# A nanobody interface with ThiS

The target was the bacterial thiamine biosynthesis protein ThiS.

Target sequence: MTPETSIDIQLNGKRQSFGAGHTVTTLLEALELHPGMVVVELNREILNRENYDAIKVVQDDMIELVHFVGGG

Starting nanobody, numbered sequentially along the chain: EVQLVESGGGLVQPGRSLTLSCAASGFTFSSYVMGWYRQAPGKQRELVAAIEDSVTAYADSVKGRFTISRDNAKNSIYLQMNSLRPEDTALYYCAAFSLTGGARRYWGQGTQVTVSS

The predicted pose of the binder on its target:
């Protein structure tokens, strides 16, 4: 019997479940988003993209994602 | 010194439009991501729209209704807000920030938008 390894976060105003252990980068990959094409706000703080690989997503995190489009 | 000055707020009826402006000075405008945040009473400040060069990003709640634009010659960004709803009522802030490196984040003083009958 494996332990439950999921977390619940607020993503763009809606609670959603994800596997535990994501970084911001792996969460974005799971959502099929390119890190260079998003603005990520974690718990009211705009994140530098250089930090996406190091920042862990944990239970009850509040994440706002906006996806850049356009420009060619 | 960095300055961000918002204008264009006001009281409007639901379904109407409003354009916000933000004039920036004191930094290399073209090298920063510019954006609009809003804060409604009793809520936390949220990102509404951002622009990096010619690419734009929007919060899901405003997609299709709001448009951010940038005029580098005037060191300004704009937010065209169409089909306004009462839930868009908030203090709207201009912001300048970097998504790379350790660059500072800067805020304006805010301009009030009230959508009410």
């Amino acid at each position: 019997m494996t332990p439950e390894t999921s977390i619940d976060i607020q993503l763009n105003g809606k609670r959603q479940s994800f596997g535990a252990g994501h970084t911001v980068t792996t969460l974005l990959e799971a959502l099929e988003l390119h890190p260079g094409m998003v603005v990520v706000e974690l718990n009211r703080e705009i994140l530098n993209r250089e930090n996406y690989d190091a920042i862990k997503v944990v239970q009850d995190d509040m994440i706002e994602l906006v996806h850049f489009v356009g420009g060619g | 010194e960095v300055q961000l000055v918002e204008s264009g707020g006001g009281l409007v009826q639901p379904g109407r439009s409003l354009t916000l402006s933000c004039a920036a000075s004191g930094f290399t405008f073209s090298s920063y991501v510019m954006g609009w945040y809003r804060q409604a009473p009793g809520k936390q400040r949220e990102l509404v729209a951002a622009i990096e060069d010619s690419v734009t990003a929007y919060a899901d709640s405003v997609k299709g209704r709001f448009t951010i634009s940038r005029d580098n010659a005037k060191n300004s960004i704009y937010l065209q807000m169409n089909s306004l709803r009462p839930e868009d009522t908030a203090l709207y802030y201009c912001a300048a920030f970097s998504l790379t490196g350790g660059a500072r984040r800067y805020w304006g003083q805010g301009t009030q938008v009230t959508v009410s009958s």

All structures and binding effects here were computed rather than measured, and may be mistaken.

## CDR2 and the target's C-terminal tail

The first mutant changed A to V at position 50 and E to V at 52 in CDR2, and G to Q at 102 in CDR3. A50 and E52 had rested on target F68, E52 also formed a salt bridge with target R49, and G102 grazed target N48. Predicted affinity was lower, so the starting nanobody remained the working design. No reliable pose emerged, but valine at 52 could not have supplied the salt bridge.

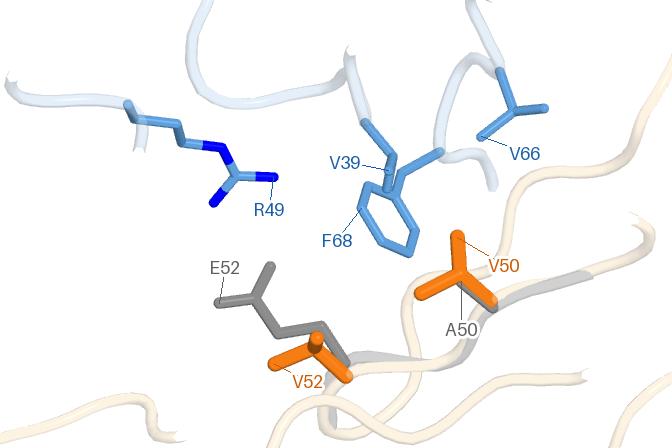
A to V at 50 and E to V at 52, overlaid on the earlier pose, with old side chains gray, new ones orange, and target V39, R49, V66 and F68 blue. These views use one predicted model apiece and draw its polar contacts as dashes; the discussion ignores those that don't recur across predictions.

Next came I to L at position 51, V to F at 55 and S to T at 98. V55 had lain against target F68, V69 and G70, while I51 and S98 only brushed target F68 and N48, respectively. These edits were expected to enhance affinity greatly, and all three entered the working design. F55 reached target M37 and G71 as well, while L51 and T98 stayed peripheral. In the framework, Y37 traded packing on target I46 for a hydrogen bond to target E41, and L47 lost target V66. The ring plausibly covered more of the glycine-rich tail, though its effect was not isolated.

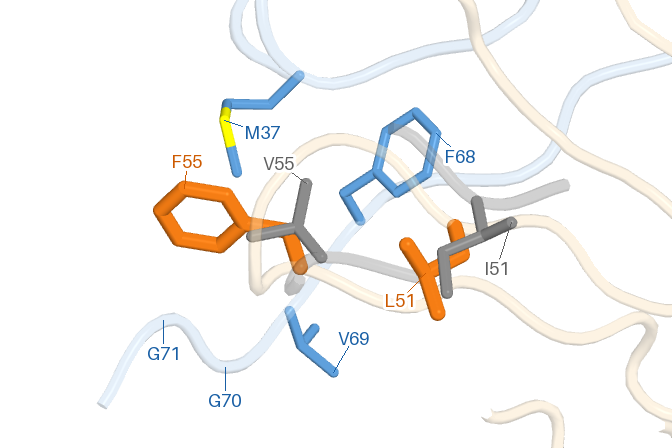
V to F at 55 and I to L at 51, with target M37 and F68 through G71.

Another mutant changed F to N at position 55, G to R at 101 and R to M at 105. F55 had covered the tail, the G101 backbone bonded to target N48 and E50, and R105 hydrogen-bonded to target N48 and the I46 backbone. The calculation disfavored it. N55 kept only target M37 and F68, R101 bonded only to target E50, and M105 merely packed against target I46. Lost packing and hydrogen bonds probably both mattered.

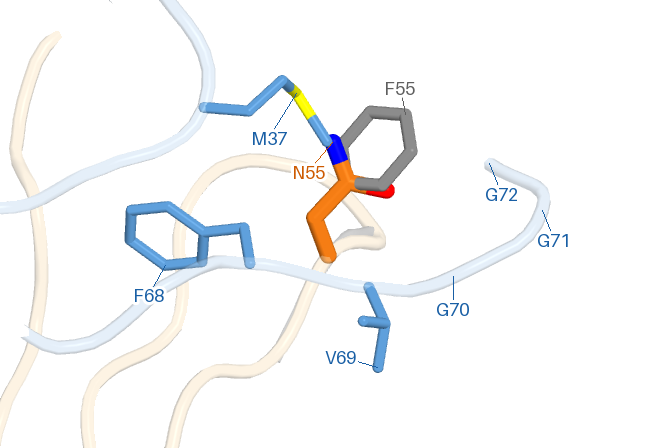
F to N at 55, with target M37 and F68 through G72.

## Backbone contacts and their neighbors

T to Q at position 56 was paired with L to Y at 99. T56 and L99 had made backbone hydrogen bonds to target V69 and R49, respectively. Predicted affinity was much lower. The complex could not be modelled confidently; tyrosine may have been too bulky beside target R49.

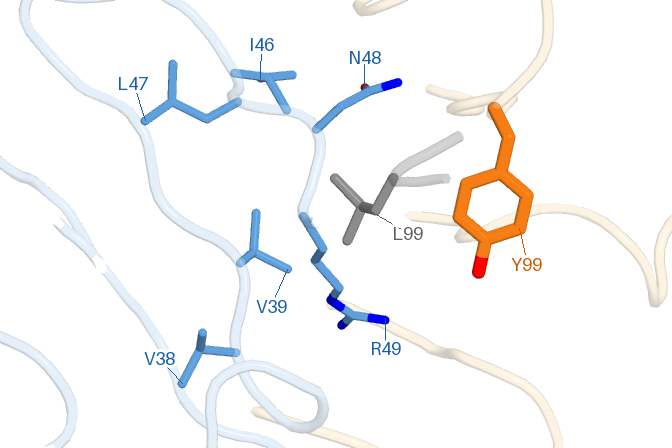
L to Y at 99, overlaid on the earlier pose near target V39 and R49.

The edits L to R at position 51 and T to A at 98 replaced residues that scarcely reached target F68 and N48. They were predicted to weaken binding sharply. There was no dependable pose, and such faint contacts did not explain the loss. Position 51 usually faces a nanobody's core, where a charge could disturb the fold.

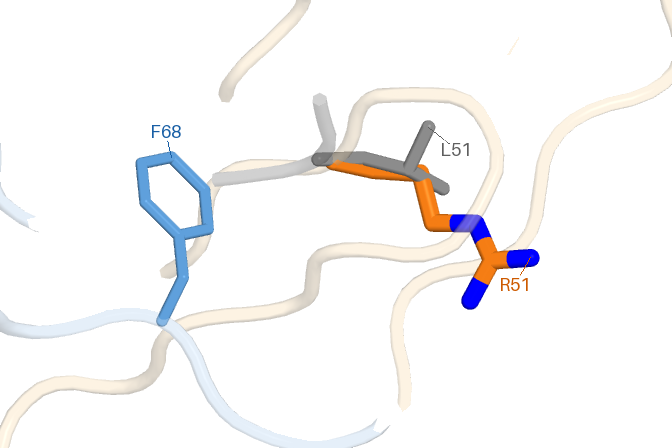
L to R at 51, overlaid on the earlier pose near target F68.

L to V at position 51 came with E to D at 52. L51 had grazed target F68, and E52 had paired with target R49. The calculation strongly disfavored this mutant. D52 still touched target F68 but lost the salt bridge, probably because aspartate is one carbon shorter. V51 stayed marginal. In CDR3, T100 gained packing on target R49 and E50, but G101 and R105 lost their bonds to target N48.

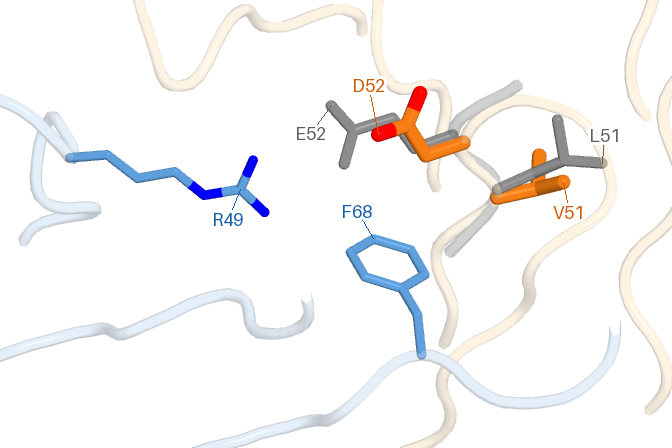
E to D at 52 and L to V at 51, with target R49 and F68.

The following mutant carried L to M at position 51, A to K at 57 and Y to F at 58. A57 had nestled against target V66, H67 and F68, a patch the other two only skimmed. Affinity was expected to fall steeply. No trustworthy pose resulted; a long, charged lysine may not have fitted where a methyl group had.

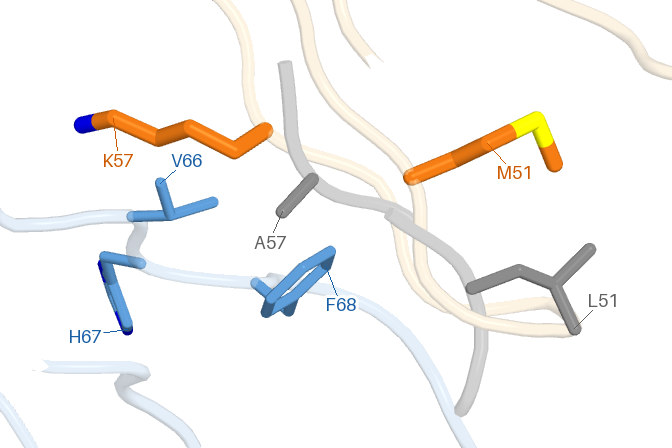
A to K at 57 and L to M at 51, with target V66, H67 and F68.

F to M at position 55, T to V at 56 and R to V at 105 altered two contacts with the target's tail and one with its I46 and N48. Predicted affinity was far lower. V56 preserved the backbone bond, but M55 lost target V69 and G71, and V105 touched target I46 without hydrogen bonding. Binder Y37 also lost its bond to target E41. Reduced tail coverage and missing polar contacts were likely contributors.

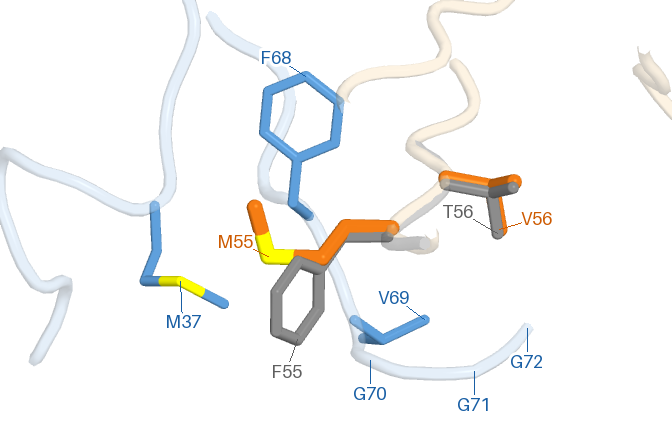
F to M at 55 and T to V at 56, with target M37 and F68 through G72.

One mutant combined F to Q at position 55, A to I at 57 and L to F at 99. The old residues had met the target's tail, its V66 to F68 stretch and its R49, respectively. The set was predicted to weaken binding substantially. Its placement was uncertain, leaving crowding at 57 or 99 and loss of the ring at 55 as possible causes.

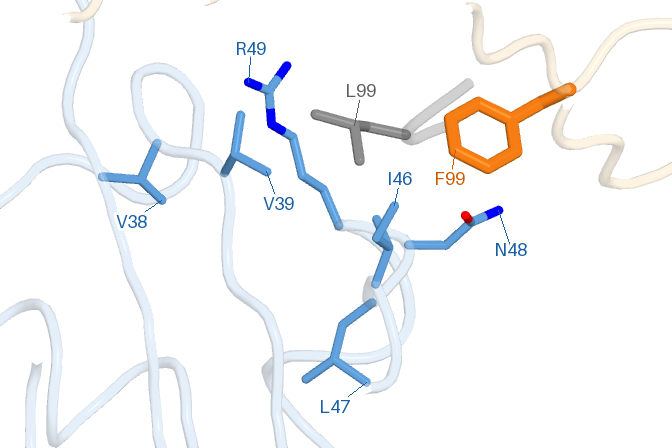
L to F at 99, overlaid on the earlier pose near target V39 and R49.

## CDR3 beside target N48 to E50, and the CDR2 flank

T to L at position 56 accompanied T to E at 100. T56 had bonded to the target V69 backbone, and T100 lightly touched target N48, R49 and E50. The pair was heavily disfavored by the calculation. Although no firm pose was available, E100 might have been repelled by target E50.

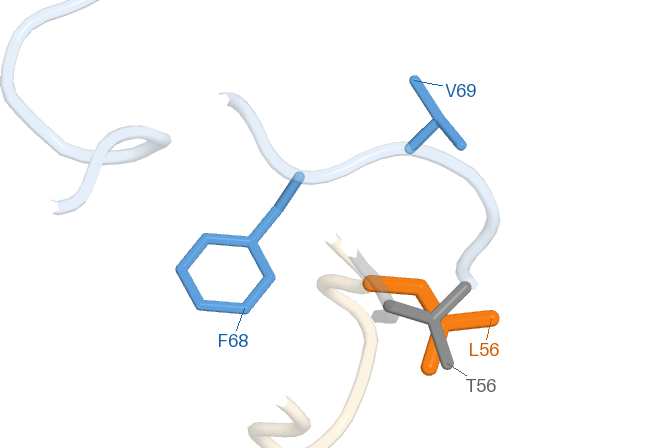
T to L at 56, overlaid on the earlier pose near target F68 and V69.

G to P at position 102 and A to S at 103 changed two residues at the fringe of target N48. Predicted affinity was higher, and both edits joined the working design. The new residues remained peripheral, but binder T100 now packed against target E50. Proline restricts the backbone and may have steadied the loop, though serine could also have contributed.

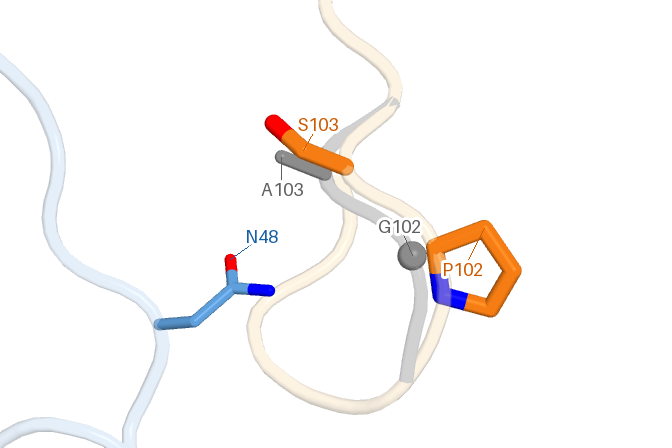
G to P at 102 and A to S at 103, with target N48.

Y to E at position 58 and T to D at 98 replaced residues in faint contact with target V66 and N48, respectively. They were expected to reduce affinity markedly. No reliable complex emerged, and the old contacts offered little explanation; the added charges may have unsettled the loops.

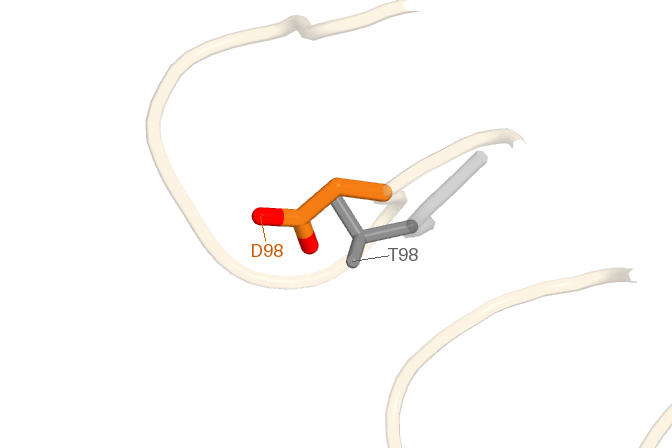
T to D at position 98 of the binder.

Then came A to M at position 50, T to N at 56 and F to R at 97. A50 had touched target F68, T56 bonded to target V69, and F97 lay on target V39 and I46. Predicted affinity dropped far below that of the working design. The pose was unresolved, but arginine probably suited the hydrophobic patch poorly, and methionine may have crowded target F68.

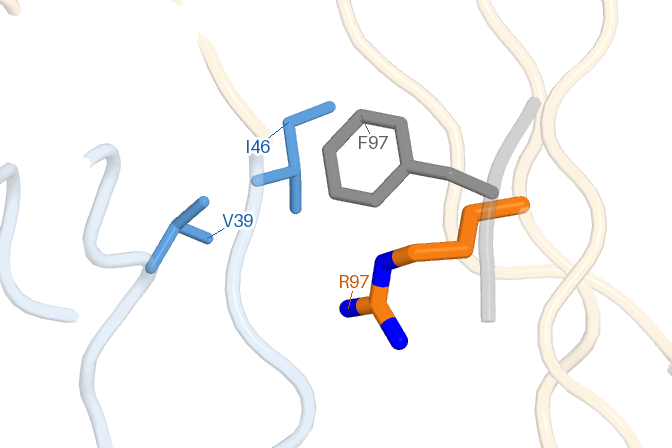
F to R at 97, overlaid on the earlier pose near target V39 and I46.

Y to F at position 58 was combined with T to S at 100 and G to A at 101. Y58 had skimmed target V66, T100 leaned on target R49 and E50, and G101 bonded to target N48 and E50. The calculation strongly disfavored the combination and gave no confident structure. Removing threonine's methyl group or constraining the glycine position might have disrupted the fit of CDR3.

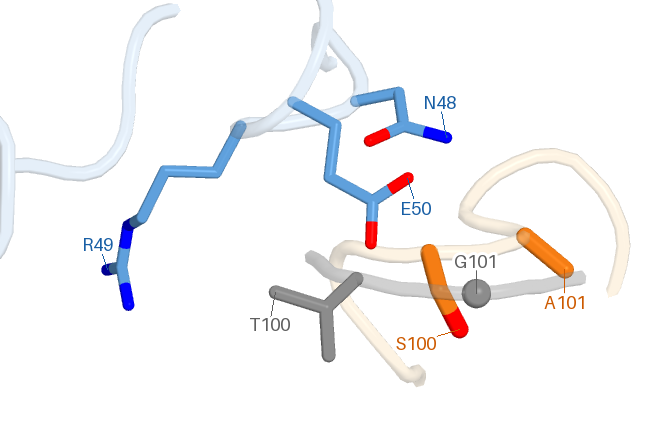
T to S at 100 and G to A at 101, with target N48, R49 and E50.

## Binder position 99 and target R49

A further mutant changed L to I at position 51, F to E at 55 and L to I at 99. L51 had grazed target F68, F55 covered target M37, F68, G70 and G71, and L99 held target R49. Binding was predicted to weaken greatly. No dependable pose was found. Since the starting design had accommodated I51, the charge at 55 or branching near the backbone at 99 seemed likelier causes.

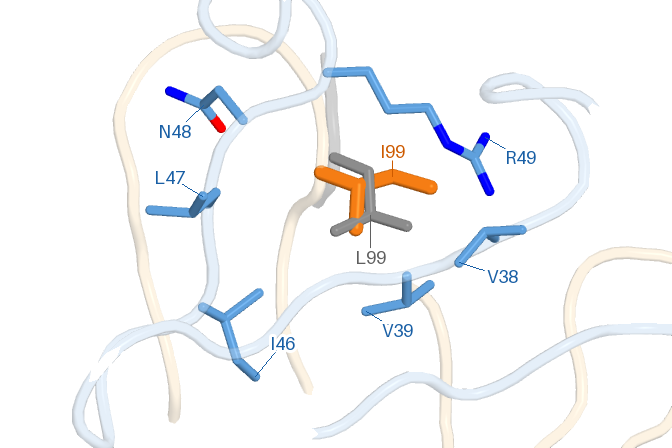
L to I at 99, with target V38, V39 and I46 through R49.

L to T at position 51, T to Y at 56 and L to V at 99 altered a glancing contact with target F68 and the backbone partners of target V69 and R49. Predicted affinity was much lower. Both backbone bonds survived, Y56 added packing on target V69 and G70, and V99 reached target V39. However, framework Y37 and Q44 lost target E41 and M62, respectively, suggesting a shift that outweighed the local gains.

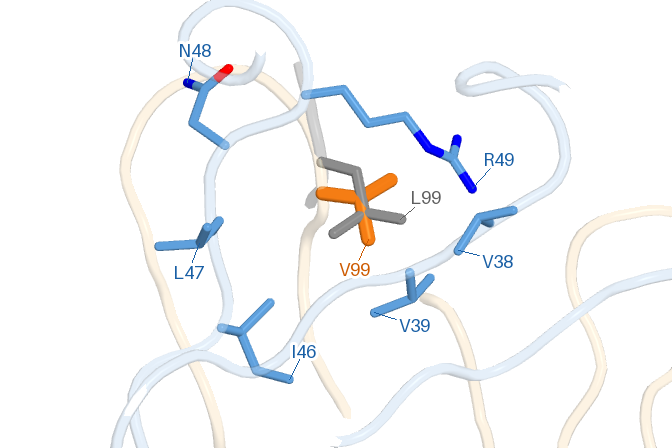
L to V at 99, with target V38, V39 and I46 through R49.

The next edits were F to G at position 55, L to M at 99 and S to A at 103. F55 had covered the target's tail, L99 engaged its R49, and S103 brushed its N48. The mutant was expected to reduce affinity. M99 kept the backbone bond and added target V39, and binder V33 gained target F68, but G55 hardly reached the tail. Losing the ring was the likeliest cost.

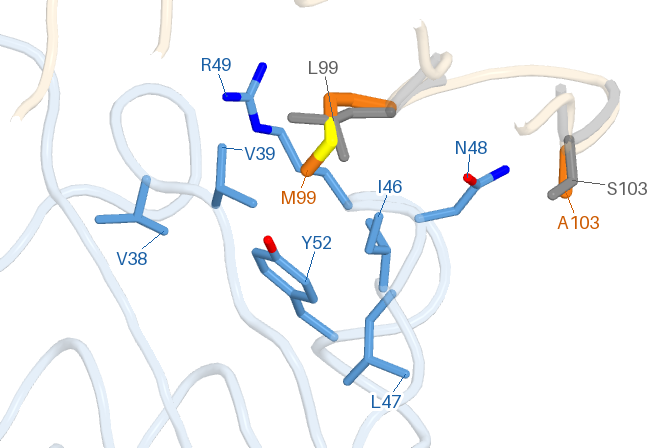
L to M at 99 and S to A at 103, with target V39, N48, R49 and Y52.

T to E at position 98 and L to E at 99 replaced a light contact with target N48 and the leucine lying against target R49. The calculation disfavored them by a wide margin. The binder could not be placed reliably. Despite the nearby arginine, partly burying adjacent carboxylates may have been too costly.

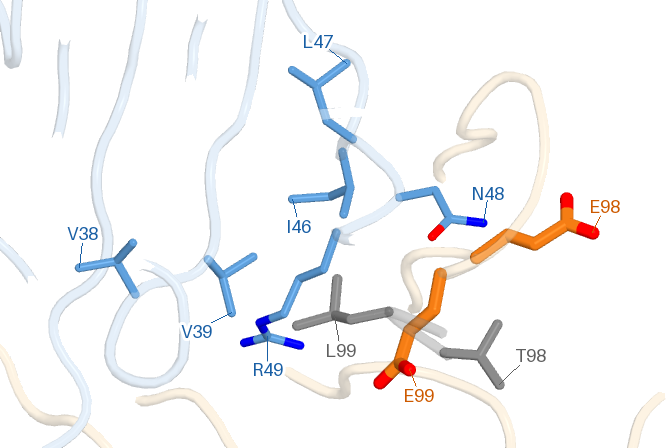
T to E at 98 and L to E at 99, with target V38, V39 and I46 through R49.

## The whole interface

The best design overall carried I to L at position 51, V to F at 55, S to T at 98, G to P at 102 and A to S at 103. Its predicted affinity was much higher than the starting nanobody's, and its interface was modelled with moderate confidence.

Final sequence: EVQLVESGGGLVQPGRSLTLSCAASGFTFSSYVMGWYRQAPGKQRELVAALEDSFTAYADSVKGRFTISRDNAKNSIYLQMNSLRPEDTALYYCAAFTLTGPSRRYWGQGTQVTVSS

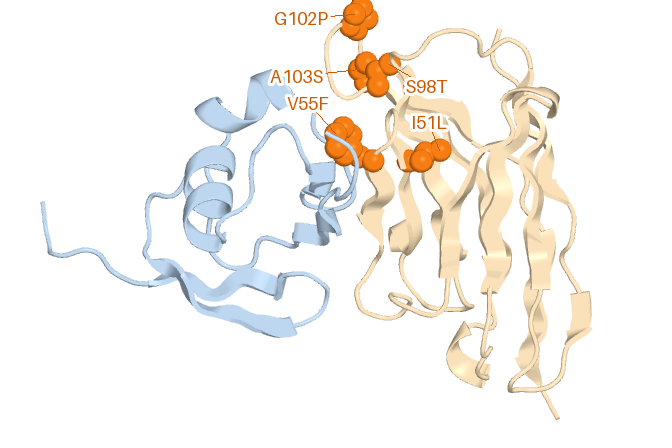
The final complex, with ThiS pale blue, the binder pale orange, and side chains that differ from the start as orange spheres.

In CDR2, the predictions favored an aromatic F55 across target M37 and the tail, small alanines at 50 and 57 beside target F68, a glutamate at 52 long enough to reach target R49, and T56 paired with the target V69 backbone. In CDR3, they favored hydrophobic F97 on target V39 and I46, the L99, T100 and G101 segment along target N48 to E50, and a hydrogen-bonding R105, with P102 and S103 together at the edge. Framework Y37 bonded to target E41, Q44 and R45 met target R44, and W107 rested on target I46.

Mutants with a shorter side chain at 52, larger ones at 50 or 57, no ring at 55, or new charges at 51, 58 or 97 through 101 were disfavored, as was every mutant replacing T56 or L99. Because edits always came in groups, these preferences rested on combinations rather than on any single substitution.